The target is the anti-sigma factor antagonist from Clostridia bacterium.

Target sequence: MIRIEHRQDRLVVFLEGELTFYNSSEIKEQIKREITGNEEQLILEFSGLTMIDSSGVGIIISLLKKMNGKDLVVVAPPPKIARVLEITRINQIVPIVGTLDEAYQK

Starting nanobody, numbered sequentially along the chain: DVQLVESGGGLVQAGGSLGLSCAASGTILSDDVFGWYRQAPGKQREMVATSVNRNRHNYADSAKGRFTISRDNAKNTVYLQMNSLKPEDTAVYYCNYMHFSDLQPPGDYWGQGTQVTVSS

Here is the predicted structure of the unmutated complex.
Amino acid sequence: MIRIEHRQDRLVVFLEGELTFYNSSEIKEQIKREITGNEEQLILEFSGLTMIDSSGVGIIISLLKKMNGKDLVVVAPPPKIARVLEITRINQIVPIVGTLDEAYQK
Amino acid sequence: DVQLVESGGGLVQAGGSLGLSCAASGTILSDDVFGWYRQAPGKQREMVATSVNRNRHNYADSAKGRFTISRDNAKNTVYLQMNSLKPEDTAVYYCNYMHFSDLQPPGDYWGQGTQVTVSS
């Protein structure tokens, strides 16, 4: 399940439950439909995420490419999710921060 | 299948500069992730710089302001320009290529590495 909020020049996406090969394409398309080109930042809020696999990780890169040089930040991944992001080295490609306020200060 | 070949390593005096190249061959997608990593003796391999498409680069704190990653997509080549080199930059430098897809397993490819030695 996702909730998408437009906050000025930011798109904030709250993810809850799983982000896996079963649903990643649908979630990716829902987020892409909300990207109008006026956004300077995409925030993926992961605090409600319980599972992510390689297809889910791929969504992060696909969205980063869609942002075309503009900012993408991951917020508050739970420990198990944060470990997957570390193992796949996403944490070395995309900023990961603990709170929405930290993402806003970027 | 992707193959990566690094070149440009060597011996350089502290304060000097060195440019590394990574020629990629095989099935390369434009906008995938390239990176430069290094491993000094007795240490774990660490990220130096990564590039997602031509406009997005990340650097380790130790590299910021001194190193520049760049890409030439026409030549499928990734570069690392290293300036103001220090002895602690001595390491084997590896080129990395990663791709992620919601339709197929992710790919992760490494070069054989090129030695950089910075003398004091």

All structures and binding changes here come from computer prediction, not from experiment.

The first round changes D to G at position 102, in the nanobody's CDR3, and the variant is predicted to bind more tightly. The starting design has no reliable placement on the target, whereas this one settles with G102 just grazing the target's F21, S54 and S55. Such faint contacts suggest that the benefit comes from shedding a charged side chain or freeing the backbone. This design becomes the parent.

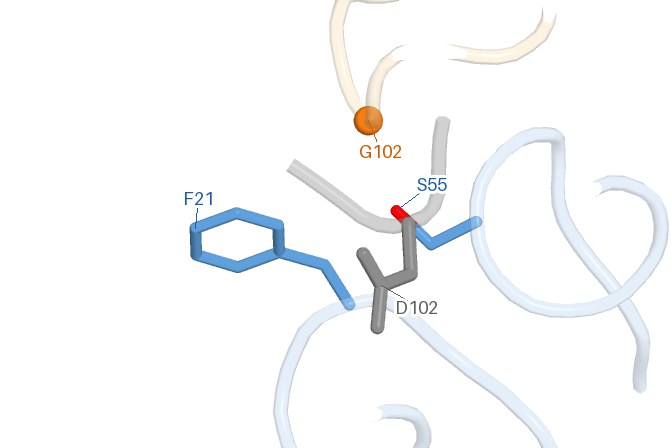
D to G at position 102 near the target's F21 and S55, with the old binder laid onto the new pose; old side chains are gray, new ones orange and target residues blue. Each close-up shows one of several predicted models, with close polar atoms joined by dashes; the text goes by what most predictions agree on, which may be fewer bonds.

Round 2 combines T to F at position 50, P to S at position 106 and D to Q at position 108, and scores far below the parent. In the parent, T50 in CDR2 rests on the target's I93, P106 in CDR3 rests on its S54, and D108 forms a salt bridge with its R89. The variant has no dependable pose. Crowding at 50, a looser loop or the lost charge pair could each be responsible, and all three edits are dropped.

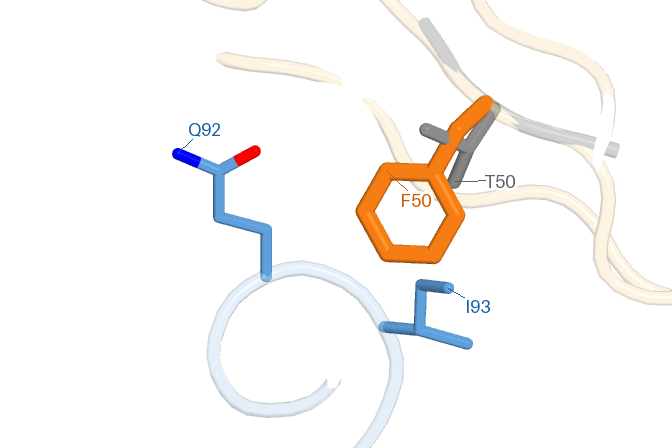
T to F at position 50 near the target's Q92 and I93, with the variant laid onto the parent's pose.

With M to Q at position 98, in CDR3, round 3 is predicted to bind more tightly. Methionine only leans against the target's T88 and R89. Glutamine has a similar reach but ends in an amide, which hydrogen-bonds to R89 and to the backbone of T88. This spot, where a target helix meets a loop, seems to reward a polar partner. Q98 is carried forward.

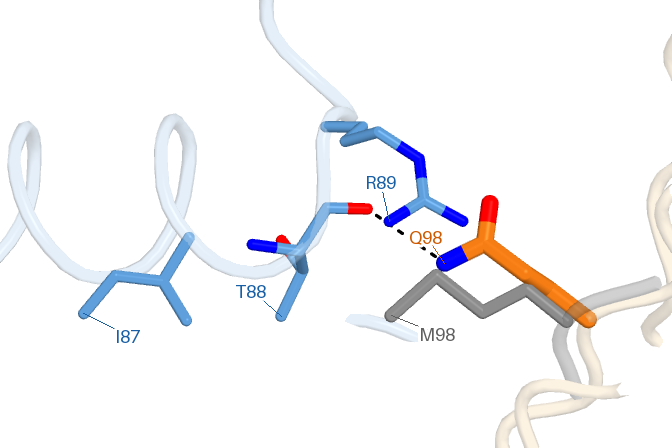
M to Q at position 98 beside the target's I87, T88 and R89.

Round 4 makes N to E at position 53, N to G at position 55, F to S at position 100 and G to E at position 102. Predicted binding is weaker. The parent's F100 lies across the target's V57, G58, I61, T88 and I90, and serine holds none of them. E102 makes no lasting contact, G55 gives up a hydrogen bond to the target's N68, and E53 only grazes its K65, as N53 did. The pose shifts, bringing the binder's R54 near the like-charged K65. The lost ring is a plausible cause, though it is not tested alone, and the parent stays.

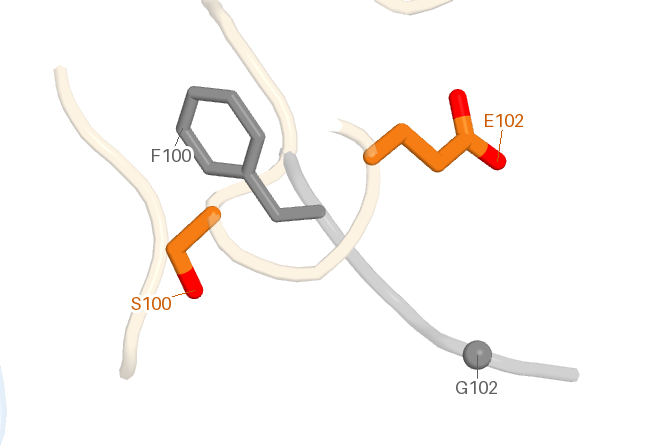
F to S at position 100 and G to E at position 102, with the old binder laid onto the new pose and no target residue close enough to draw.

In round 5, CDR1 receives D to P at position 32 and V to I at position 33, and the variant scores level with the parent. Proline gives up D32's salt bridge to the target's K65, but the binder's D31 takes over, which may explain the tie. I33 touches the same target residues as valine, I61 and I93. Neither edit is kept.

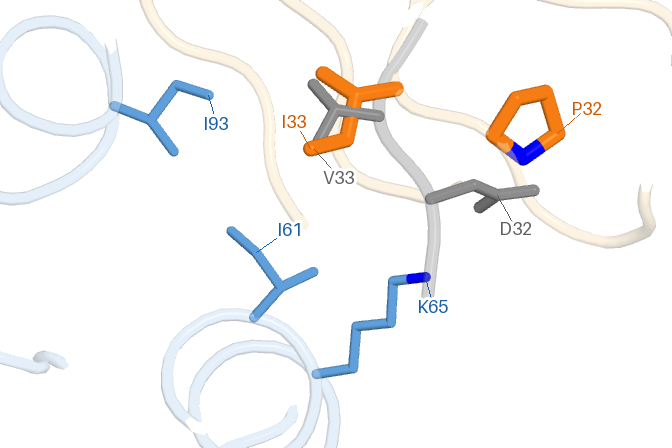
V to I at position 33 and D to P at position 32, with the target's I61, K65 and I93.

Round 6 edits CDR2 with V to L at position 52, N to S at position 55 and R to T at position 56, and scores below the parent. L52 keeps valine's contacts with the target's L64 and K65, reaches I61 and gains a backbone hydrogen bond to K65. S55 preserves the bond to the target's N68, while T56 loses arginine's packing against L64. These mixed changes do not clearly explain the decline. The set is discarded.

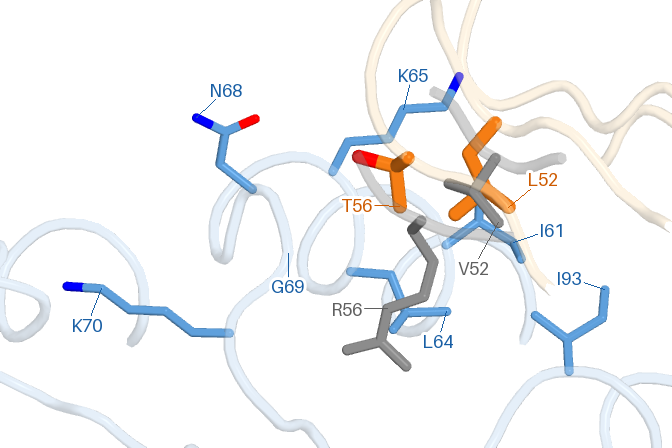
V to L at position 52 and R to T at position 56, near the target's I61, L64, K65 and N68.

Round 7 tries R to T at position 56 alone, with no appreciable change in predicted binding. Here threonine stays against the target's L64 and hydrogen-bonds to the backbone of its G69, while the binder's N58 trades a backbone bond with the target's I93 for one with Q92. Arginine appears dispensable, so this edit alone does not account for round 6. The parent is unchanged.

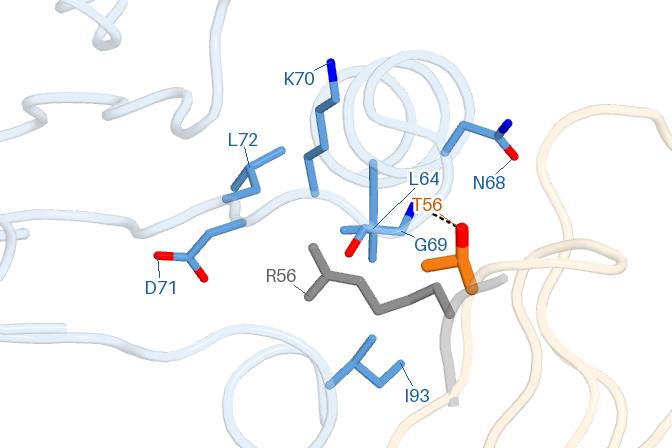
R to T at position 56 beside the target's L64, N68 and G69.

Four edits enter in round 8: N to G at position 55, R to T at position 56, N to Y at position 58 and P to Y at position 106. The result scores above the parent. Y58 replaces asparagine's backbone hydrogen bond to the target's I93 with packing against both L64 and I93. Y106 keeps proline's contact with the target's S54 and extends to T88. G55 and T56 largely let go of the target. The broad rings may more than repay those losses, though neither is isolated. All four edits pass into the new parent.

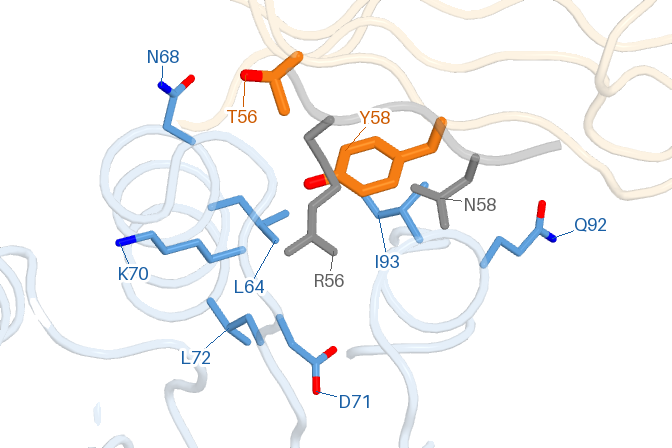
R to T at position 56 and N to Y at position 58, near the target's L64, N68 and I93.

Round 9 brings Y to R at position 58, F to L at position 100, L to N at position 103 and D to L at position 108, and is predicted to bind much more weakly. No convincing pose remains. L103 had no stable contact to lose, but the other edits remove the ring on the target's L64 and I93, the ring over its V57, G58, I61 and T88, and the salt bridge to its R89. The blame cannot be divided, and nothing is retained.

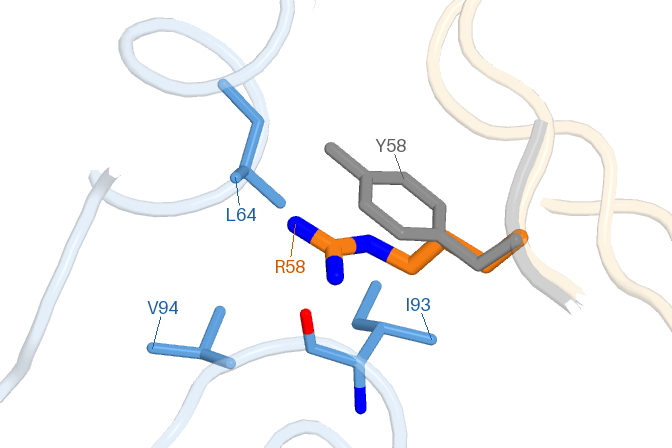
Y to R at position 58 near the target's L64, I93 and V94, with the variant laid onto the parent's pose.

N to D at position 53, in round 10, scores about the same as the parent. Both side chains rest against the target's K65. An acid beside a lysine might seem attractive, but no salt bridge appears in the model, and the edit is set aside.

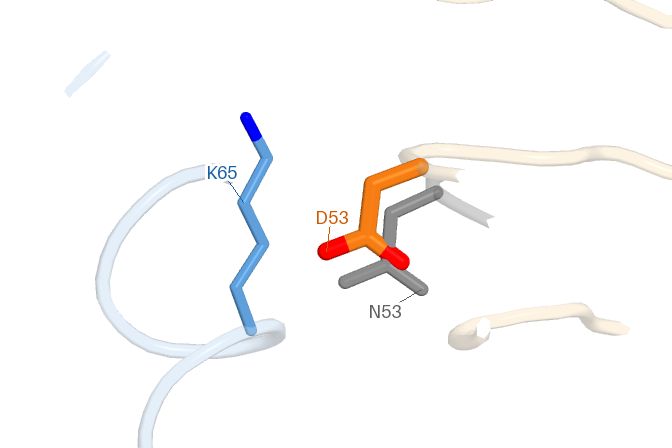
N to D at position 53 next to the target's K65.

Round 11 changes Q to R at position 104, and predicted binding holds steady. Neither residue keeps contact with the target, so the added charge on this part of CDR3 apparently has nothing to act on. The parent keeps Q104.

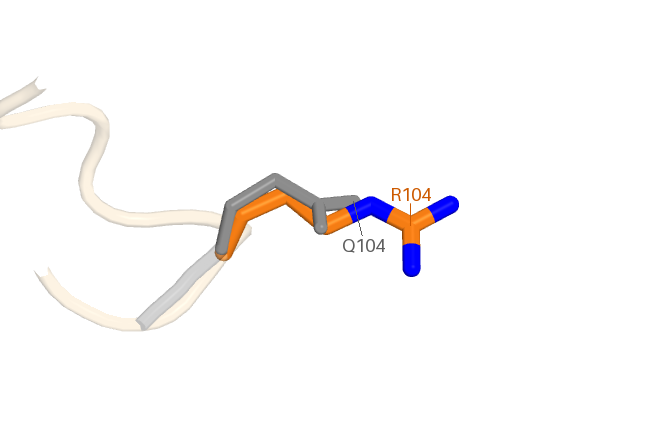
Q to R at position 104, with no target residue close enough to draw.

Round 12 joins T to R at position 50, Y to L at position 58, F to Q at position 100 and G to D at position 102. It falls far below the parent. The variant cannot be placed with confidence. It puts a long, charged residue where T50 met the target's hydrophobic I93, removes the rings at 58 and 100, and restores the starting aspartate near the target's F21 and S55. Any of these could hurt, and none is adopted.

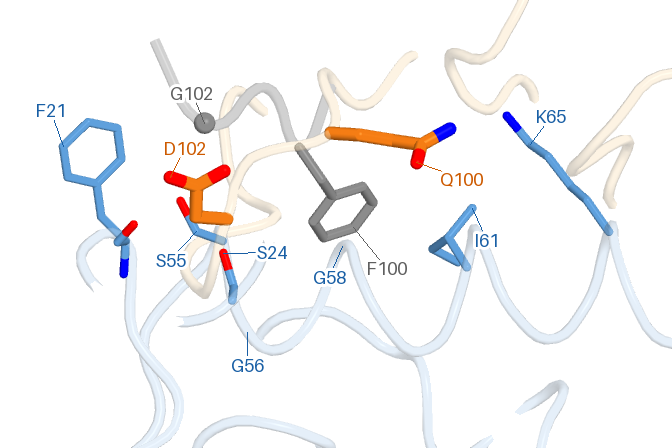
F to Q at position 100 and G to D at position 102 near the target's F21, S55, G58 and I61, with the variant laid onto the parent's pose.

For round 13 the edits are N to D at position 53, G to R at position 55 and G to Q at position 107, and tighter binding is predicted. The contacts do not show why. D53 rests on the target's K65 as asparagine did, and made no difference alone, while positions 55 and 107 lack lasting contacts before and after. Replacing two glycines may steady the loops, but that is conjecture. This variant becomes the parent.

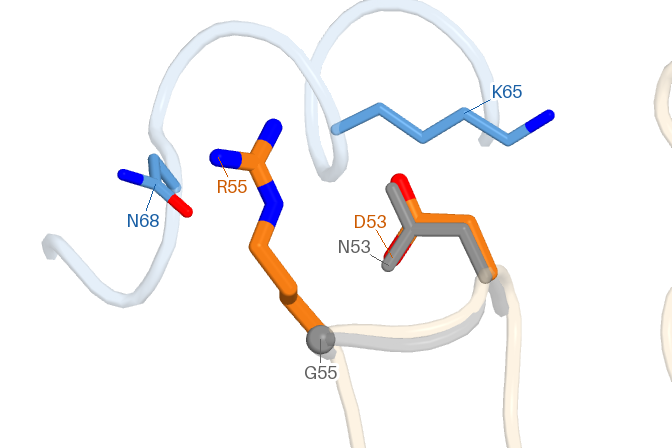
N to D at position 53 and G to R at position 55, with the target's K65 and N68.

Round 14 pairs V to L at position 52 with Y to F at position 106, and scores on a par with the parent. Leucine adds the target's L64 and I93 to valine's I61 and K65, along with a backbone hydrogen bond to K65. F106, lacking the hydroxyl, keeps the target's T88 but exchanges S54 for I87. The edits may offset each other, or both may matter little. The parent stands.

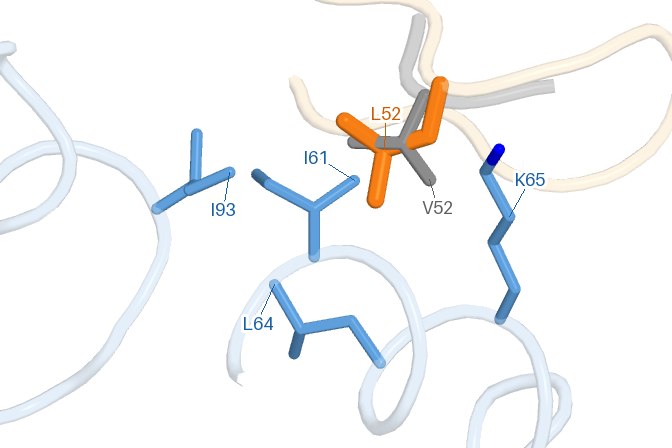
V to L at position 52 among the target's I61, L64, K65 and I93.

Round 15 alters CDR3 with N to T at position 96, S to D at position 101 and G to P at position 102. The variant is predicted to bind more weakly. T96 loses asparagine's hydrogen bond to the target's R89, and D101, like serine, hardly reaches the target. P102 gains packing against the target's F21 but restricts a backbone that glycine left free. The lost bond or the stiffer turn may outweigh that gain. These edits are dropped.

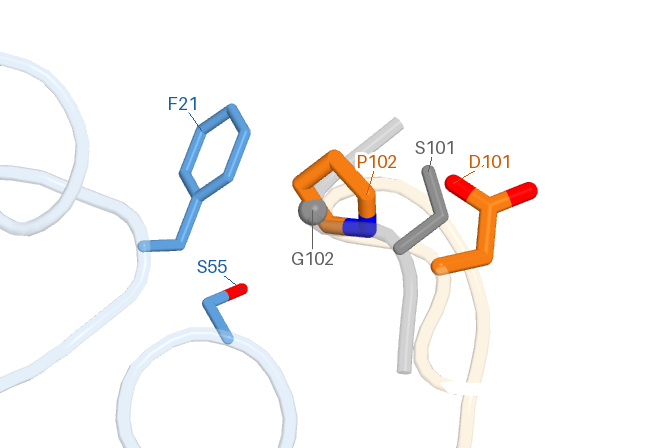
G to P at position 102 and S to D at position 101, near the target's F21 and S55.

The single edit of round 16, F to A at position 100, scores far below the parent. Phenylalanine covers the target's V57, G58, I61 and T88, and with only a methyl group there the design has no reliable pose. Because target G58 has no side chain, it probably leaves a hollow on the helix that a flat ring fills well. This fits the declines in rounds 4, 9 and 12, which also replaced the ring. F100 stays.

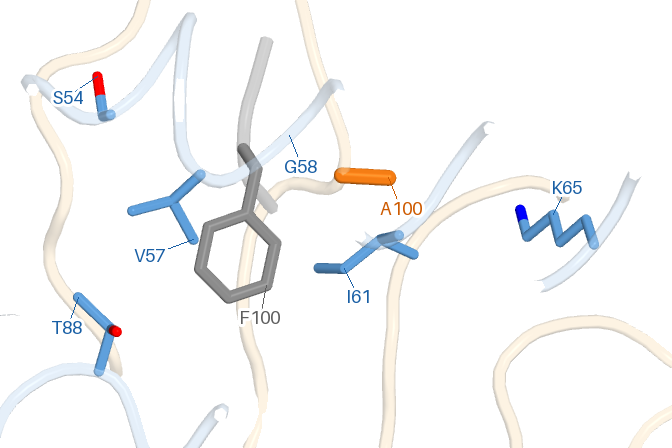
F to A at position 100 facing the target's V57, G58, I61 and T88.

Round 17 makes V to A at position 52, D to Y at position 53, T to S at position 56 and Y to R at position 106. Predicted binding is much weaker, and no trustworthy pose is found. Alanine offers less surface than V52 did to the target's I61 and K65, Y53 adds bulk beside K65, and S56 trims a residue that made only faint contact. R106 replaces the ring on the target's S54 and T88 with a positive charge that its R89 might repel. No single cause can be picked out, and the parent remains.

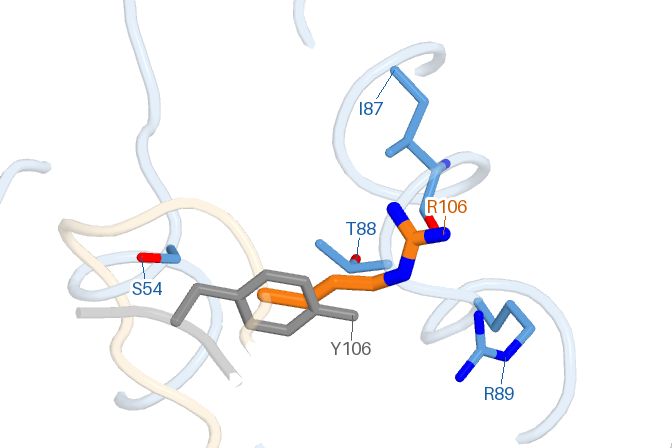
Y to R at position 106 near the target's S54, T88 and R89, with the variant laid onto the parent's pose.

Round 18 couples V to L at position 52 with L to P at position 103, and scores above the parent. L52 again spans the target's I61, L64, K65 and I93 and makes the backbone bond to K65. P103 sits against the target's F21, which leucine only brushed, and proline rings often pack well on aromatic faces. Since L52 brought no net gain in rounds 6 and 14, the improvement may depend on proline or on the pairing. Both edits are kept.

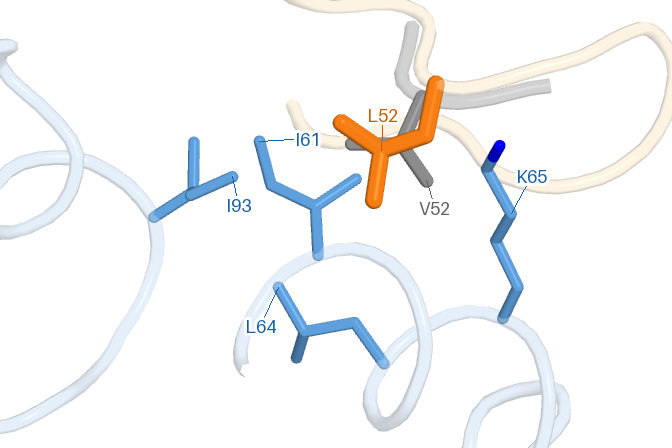
V to L at position 52 against the target's I61, L64, K65 and I93.

With D to T at position 53, round 19 is predicted to bind more weakly. Threonine still touches the target's K65, but the binder's D31 loses its salt bridge to that lysine, and L52 loses both its backbone bond to K65 and its contact with the target's I93. As asparagine and aspartate scored alike earlier, threonine's branched shape may matter more than the missing charge. D53 stays.

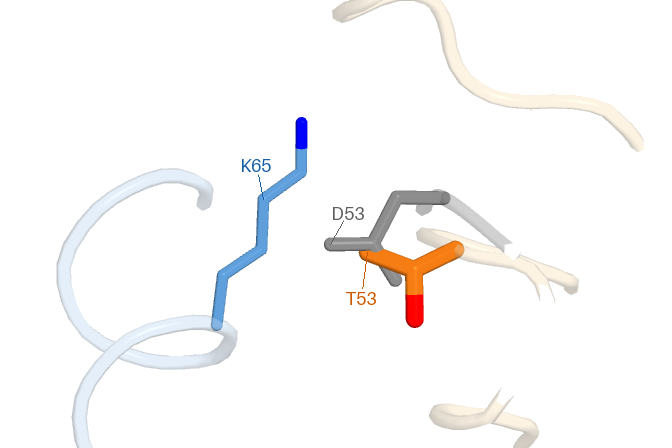
D to T at position 53 beside the target's K65.

The best design is the parent from round 18, which scores far above the start and has a confidently predicted interface: DVQLVESGGGLVQAGGSLGLSCAASGTILSDDVFGWYRQAPGKQREMVATSLDRRTHYYADSAKGRFTISRDNAKNTVYLQMNSLKPEDTAVYYCNYQHFSGPQPYQDYWGQGTQVTVSS

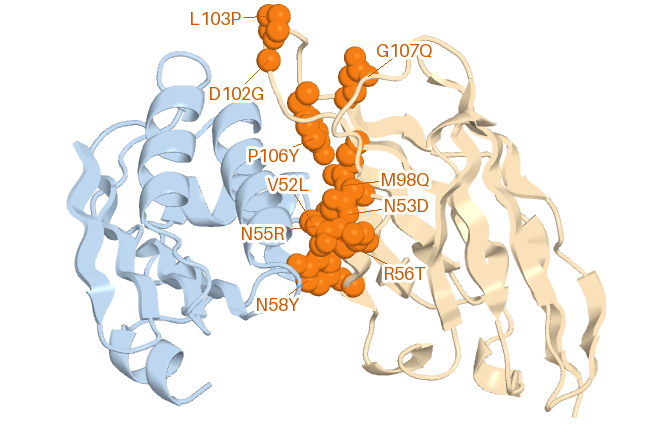
The final complex, with the target in pale blue, the binder in pale orange and side chains that differ from the start as orange spheres.

Against this target, the predictions favor hydrophobic cover for the helical surface. The clearest need is the binder's F100, over the target's V57, G58, I61 and T88. Around it, the best design places V33, T50, L52 and Y58 on the patch formed by the target's I61, L64 and I93, Y106 on its S54 and T88, and P103 on its F21, although most of these were never tested alone.

The predictions also favor polar partners for two basic residues. The target's R89 takes a salt bridge from the binder's D108 and hydrogen bonds from Y37 and N96, while Q98 bonds to the neighboring T88 backbone. The target's K65 pairs with the binder's D31 and the backbone of L52, with aspartate or asparagine suiting position 53. Glycine is preferred at 102, where the final backbone bonds to the target's S55.

The changes to avoid, by these predictions, are shrinking F100, putting an acid at 102 and placing threonine at 53. Bulky residues at 50 and the removal of partners for the target's R89 are also suspect, though that evidence comes only from combined edits.